Scientist: The target is the CUB domain of human ovochymase-1: CGSLAILVEEGTNHSAKYPDLYPSNTRCHWFICAPEKHIIKLTFEDFAVKFSPNCIYDAVVIYGDSEEKHKLAKLCGMLTITSIFSSSNMTVIYFKSDGKNRLQGFKARFTIL

The starting binder is a nanobody, numbered sequentially along its chain: QVQLVESGGGLVRTGGSLRLSCAASGSLDSFYLMKWYRQAPGLQREWIATILDDGSVKYASSVEGRFTGSRENEETVYLYLNNLEPEDTAVYYCEVTDLDTDESYWGQGTQVTVSS

Computed backbone of the complex, before any changes:
Amino acid sequence: CGSLAILVEEGTNHSAKYPDLYPSNTRCHWFICAPEKHIIKLTFEDFAVKFSPNCIYDAVVIYGDSEEKHKLAKLCGMLTITSIFSSSNMTVIYFKSDGKNRLQGFKARFTIL
Amino acid sequence: QVQLVESGGGLVRTGGSLRLSCAASGSLDSFYLMKWYRQAPGLQREWIATILDDGSVKYASSVEGRFTGSRENEETVYLYLNNLEPEDTAVYYCEVTDLDTDESYWGQGTQVTVSS
Repeated sequence: CGSLAILVEEGTNHSAKYPDLYPSNTRCHWFICAPEKHIIKLTFEDFAVKFSPNCIYDAVVIYGDSEEKHKLAKLCGMLTITSIFSSSNMTVIYFKSDGKNRLQGFKARFTIL
Repeated sequence: QVQLVESGGGLVRTGGSLRLSCAASGSLDSFYLMKWYRQAPGLQREWIATILDDGSVKYASSVEGRFTGSRENEETVYLYLNNLEPEDTAVYYCEVTDLDTDESYWGQGTQVTVSS
């Protein structure tokens, strides 16, 4: 699962089945691209992913560039509204889940800066 | 503990085509990225493509439309190089990034030479 989006002003994204429980044993990816010479502000408006130390079971991994060279975050657990800034005009989000203890996942907003 | 072996390089004329392959062995789980890079003489290594576990591919703008990546299975990916030009002459590398450990594994590379 996943998507490719090209932003003009802003956009939104969410995990599969949000706000219901995300699917088990899944791997998803989202590519968000803004015009050149812009960066992206990613804001998680809701975030509930199974917690584990070092996010070894369920995880959201975020890169701020097209080469996946600049990891911005590896996230799990329950987060309040959180903003992350890309290092380029692209943000890449990877998500995995295992077979147990699922939550609602996430809802994100992307803003071009 | 991942080993990568690239193959399929060679000498080809301008406008020609090649298929590169990358075979992985060792301990891969399903949370990783397989990528293609190249390095021309005297230049820095250039990212070309990322091939995801579902077979979708993200390309660098310099090769989009000419190069096509694909996944055969969990351990083998391809890079089809079309409409080759002398500027595409480089050693082509396969790389795996483990998304859980942040470890990177590199192959030895395969030489592609494009003659005019």

What is the site like?

Colleague: The target's strands present a largely hydrophobic patch, including F31, V61, Y63 and Y94. Around it lie basic R27, K71, K74 and K96, and a loop carrying acidic E67 and E68. Every structure and outcome here is computed, with nothing measured. Each variant is compared with the reference, the best design so far.

Scientist: How does F31L alter the interaction with the target?

Colleague: The predicted interaction is greatly diminished. The binder's F31, in CDR1, rests against the target's R27, V61, Y94 and K96. With leucine, no reliable binding arrangement emerges, perhaps because it cannot cover the same area as a ring.

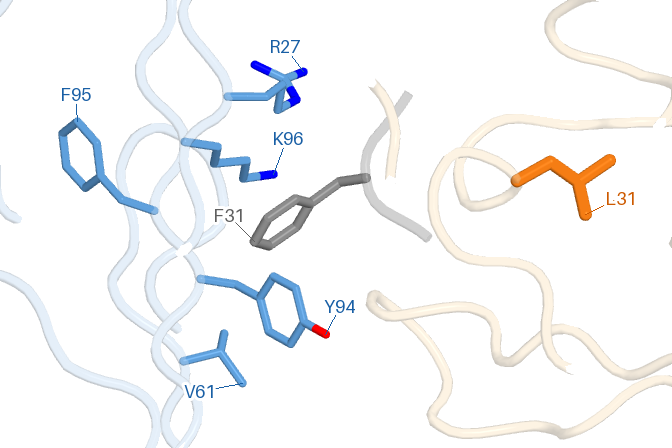
F31L overlaid on the earlier pose near target R27, V61, Y94 and K96, with the old side chain gray, the new orange and target residues blue. Here and below, any dashes link polar atoms that lie close in one sampled model; the discussion ignores those that don't recur across predictions.

Scientist: True or false: F31W strengthens binding.

Colleague: True, predicted binding improves. Tryptophan keeps phenylalanine's partners and also reaches the target's A59 and F95, so the larger ring probably fills this surface better. Elsewhere, binder Y37 gains a hydrogen bond to target E67, while binder S30 loses its backbone bond to R27. This variant becomes the reference.

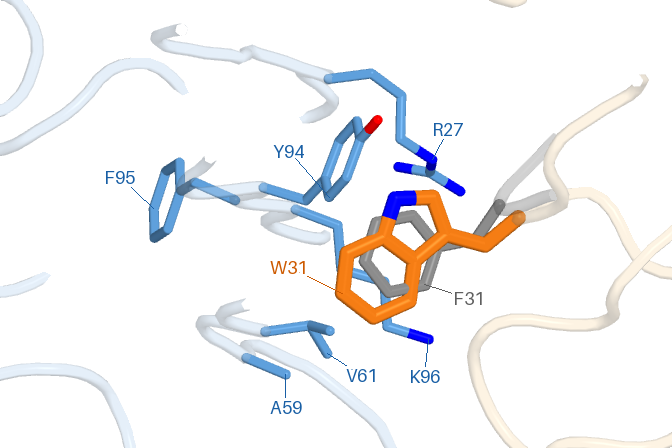
F31W among target R27, A59, V61, Y94, F95 and K96.

Scientist: Is S56T an improvement over the reference?

Colleague: No, it's predicted to be on par. This CDR2 residue trades a hydrogen bond with the target's H29 for simple contact with it, suggesting that the bond is dispensable. Serine stays.

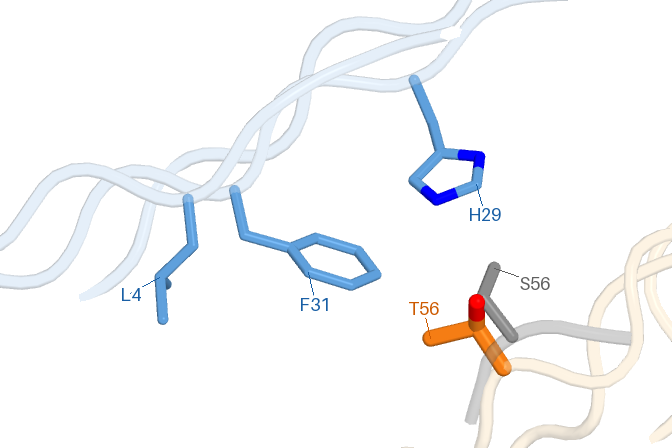
S56T beside target H29 and F31.

Scientist: How does T50W compare with the reference?

Colleague: It probably underperforms by a wide margin. T50 in CDR2 hydrogen-bonds to the target's E68, and the variant finds no dependable pose. Tryptophan removes the hydroxyl and likely crowds the acidic loop.

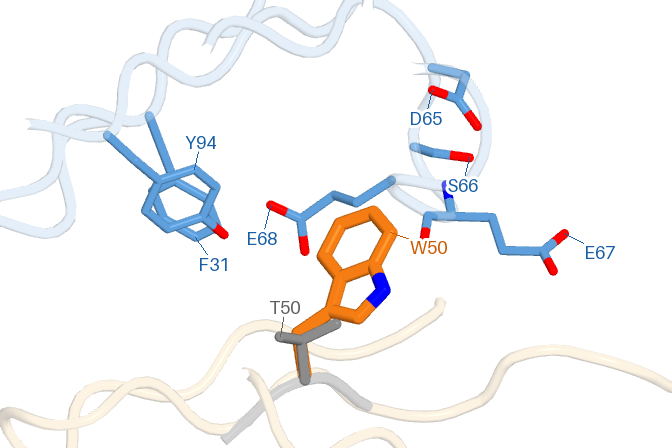
T50W overlaid on the earlier pose near target S66, E67 and E68.

Scientist: With K58M, does the binder become less sticky?

Colleague: Yes, much less sticky in the prediction. K58 in CDR2 lies against the target's F31, hydrogen-bonds to the S66 backbone and forms a salt bridge with E68. Of these, methionine keeps only the F31 contact, so the charged tip appears important.

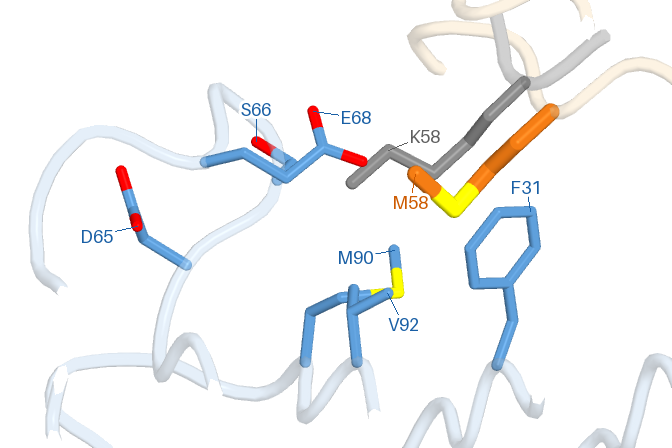
K58M near target F31, S66 and E68.

Scientist: What's the binding outcome of K35G?

Colleague: A large predicted reduction. The binder's K35, in CDR1, hydrogen-bonds to the backbone of target E67 and E68. Glycine has no side chain to reach that loop, and no convincing complex forms.

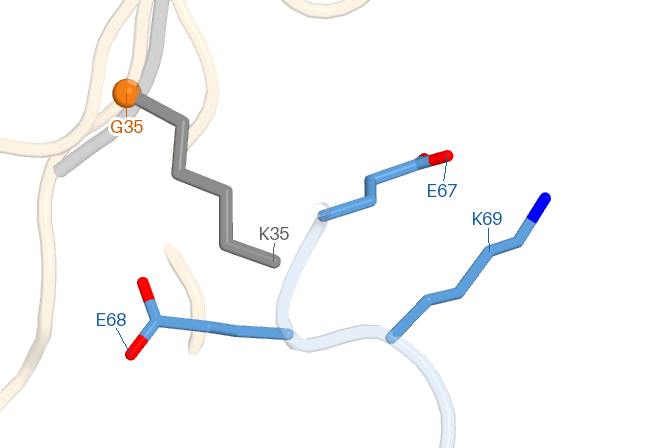
K35G overlaid on the earlier pose near target E67 and E68.

Scientist: And how does K35R alter the interaction?

Colleague: It is sharply diminished in the model. Arginine keeps the E67 backbone bond and forms a salt bridge with E68, but loses the E68 backbone bond. Binder Y37 and K58 also lose contacts with that loop. Charge alone seems insufficient, and lysine's slimmer tip may fit better.

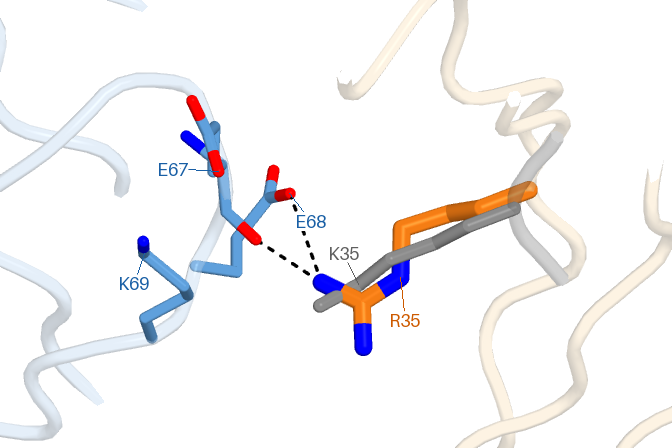
K35R beside target E67 and E68.

Scientist: True or false: W31M strengthens binding.

Colleague: False; predicted binding gets much weaker. The binder's tryptophan spreads across target V61, Y94 and their neighbors, whereas methionine leaves the pose uncertain. Together with leucine, this suggests the position needs a broad aromatic face rather than just any hydrophobic group.

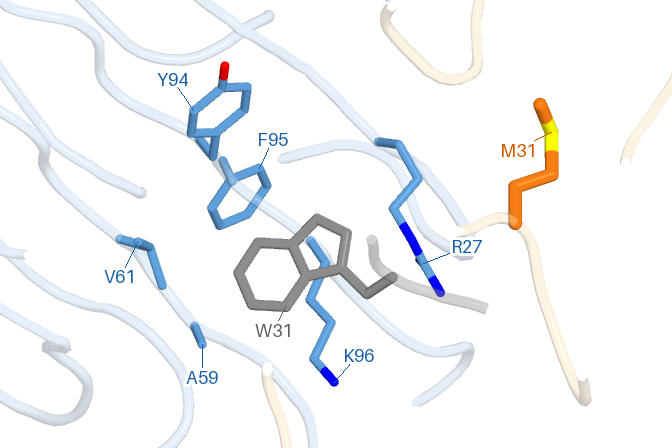
W31M overlaid on the earlier pose near target V61, Y94 and K96.

Scientist: Is D100R an improvement?

Colleague: No, it's a big predicted step backward. D100 in CDR3 forms salt bridges with the target's K74 and K96. Arginine gives no trustworthy pose, plausibly because those lysines repel its positive charge.

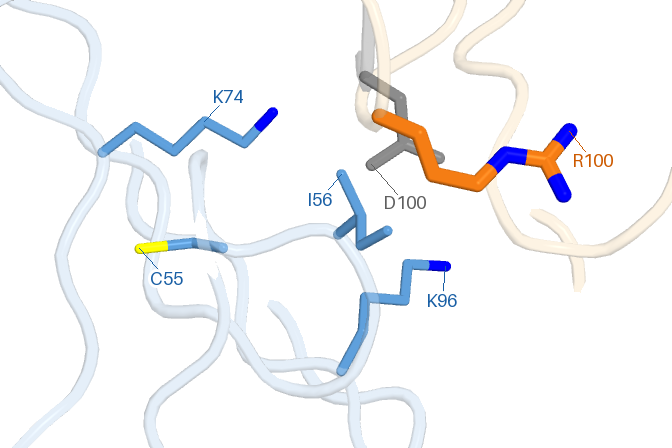
D100R near target K74 and K96.

Scientist: How does L99A fare against the reference?

Colleague: It probably falls far short. L99 in CDR3 nestles against the target's Y63 and Y94, and its backbone bonds to K71. With alanine the docking becomes doubtful, likely because a methyl group leaves those rings uncovered.

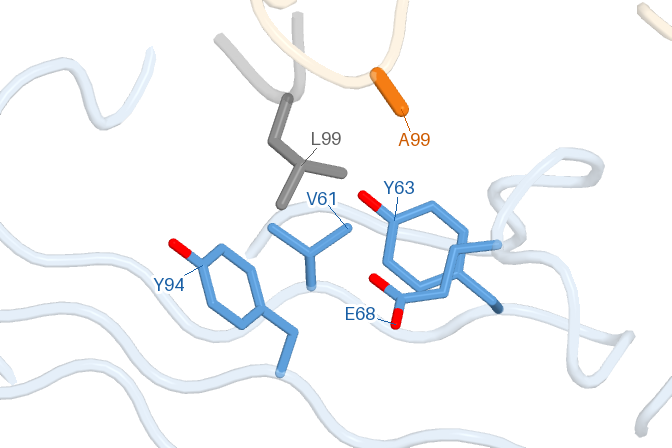
L99A near target Y63 and Y94.

Scientist: Does Y32H make the binder less sticky?

Colleague: No, it's predicted to become stickier. Neither side chain at this CDR1 position touches the target consistently, so the effect is presumably indirect. Binder D53 gains a salt bridge with target R27 and binder T50 settles against E68, while binder Y37 lets go of E67 and S56 loses its H29 bond. The change is carried forward alongside W31.

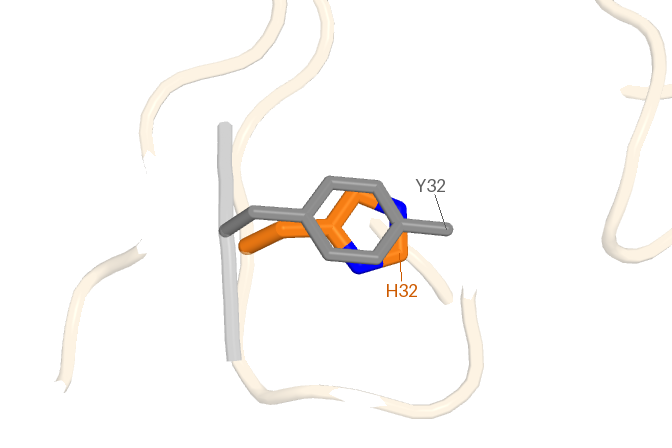
Y32H, with no target residue close enough to draw.

Scientist: What's the outcome of D54S?

Colleague: A reduction in predicted binding. Aspartate and serine at this CDR2 position both merely graze the target's H29. The binder even regains contacts through Y37 and D100, so the contacts don't explain the decline.

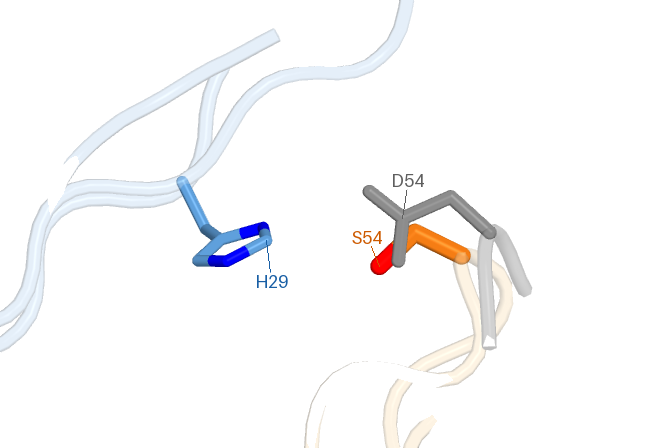
D54S beside target H29.

Scientist: What does S30N do to the interaction?

Colleague: It greatly diminishes the modelled interaction. S30 in CDR1 bonds to the target's R27 through its backbone, and asparagine yields no settled complex. Asparagine could in principle make that bond too, so the cause is unclear, though its size may disturb the loop.

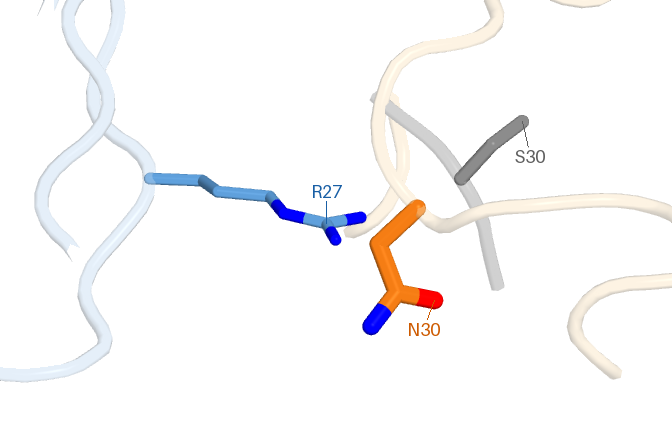
S30N overlaid on the earlier pose near target R27.

Scientist: True or false: K58I strengthens binding.

Colleague: False; binding is expected to be far weaker. The binder's lysine touches target F31 and M90 while bonding to S66 and E68. Isoleucine gives no credible pose. Like methionine, it lacks the amine that seems to secure the acidic loop.

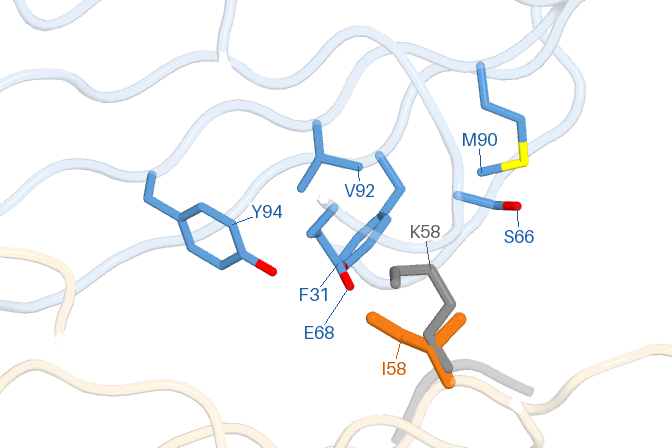
K58I near target F31, S66, E68 and M90.

Scientist: Does D102A improve on the reference?

Colleague: No, the prediction is a major step backward. D102 in CDR3 forms a salt bridge with the target's K71, which alanine only brushes. Binder D100 regains its bridge to K74, but that apparently cannot offset the missing negative charge.

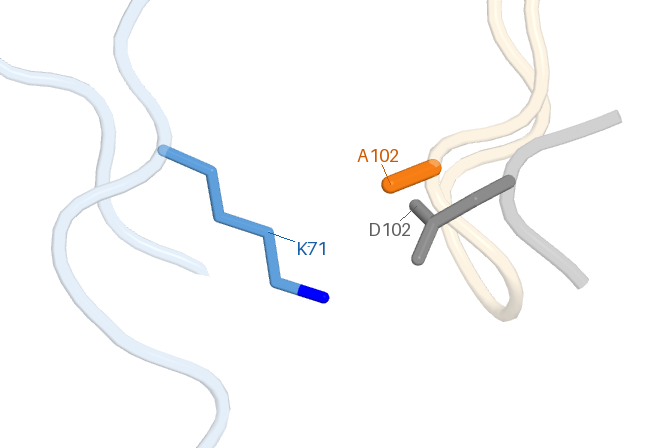
D102A beside target K71.

Scientist: How does L99P compare?

Colleague: It probably does far worse than the reference. Binder L99's contact with target Y63 and Y94 gives way to an ill-defined complex. Like alanine, proline lacks leucine's reach, and it may also distort CDR3.

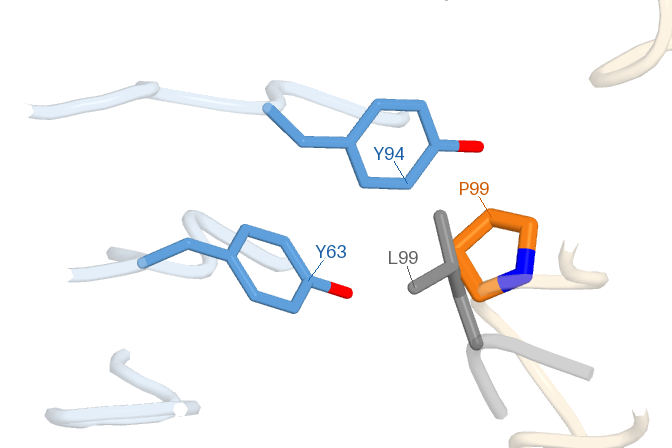
L99P near target Y63 and Y94.

Scientist: With T97L, does the binder become less sticky?

Colleague: No, stickier, according to the model. Threonine at this CDR3 position makes no lasting target contact, while leucine lightly touches Y63 and E68. Binder K35 gains a salt bridge with E68, although K58 leaves M90 and D102 loses its bridge to K71. Leucine may help seat the acidic loop, but the cause is uncertain. This variant becomes the reference.

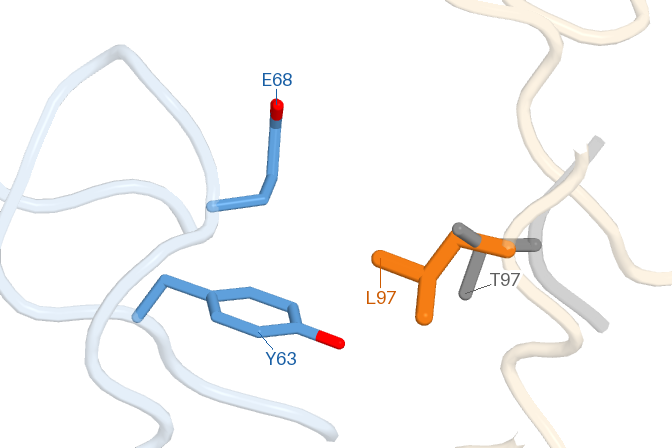
T97L near target Y63 and E68.

Scientist: Where does that leave the design?

Colleague: The best design combines F31W, Y32H and T97L, and is predicted to bind far better than the start, with a confidently modelled interface: QVQLVESGGGLVRTGGSLRLSCAASGSLDSWHLMKWYRQAPGLQREWIATILDDGSVKYASSVEGRFTGSRENEETVYLYLNNLEPEDTAVYYCEVLDLDTDESYWGQGTQVTVSS

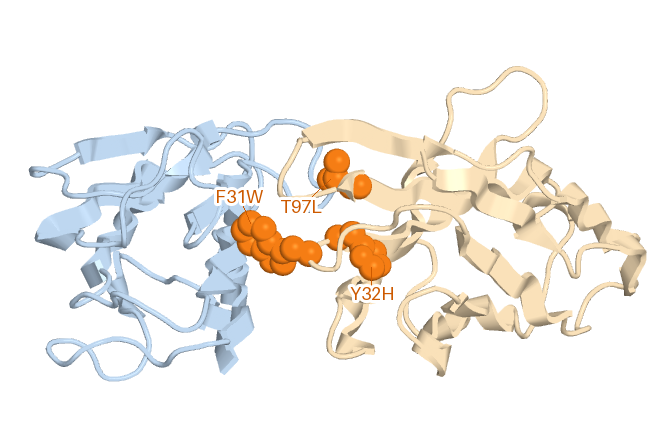
The final complex, with the target pale blue, the binder pale orange and the changed side chains as orange spheres.

Scientist: What does this target want from a binder?

Colleague: The predictions favor a broad aromatic at binder position 31, with tryptophan the best tried, and leucine at 99 against the target's Y63 and Y94. For the target's acidic loop, they favor lysines at binder 35 and 58, with a small hydroxyl-bearing threonine at 50. Facing the target's lysines, they favor aspartates at binder 100 and 102, although D102's salt bridge is absent from the best design, so that bond alone may not explain its value.

At the binder's margins, they favor H32 and L97 and keeping S30 and D54, while position 56 accepts serine or threonine. They argue against shrinking the hydrophobic anchors, adding bulk at 50, putting positive charge at 100, or replacing the lysines at 35 and 58, even with arginine at 35.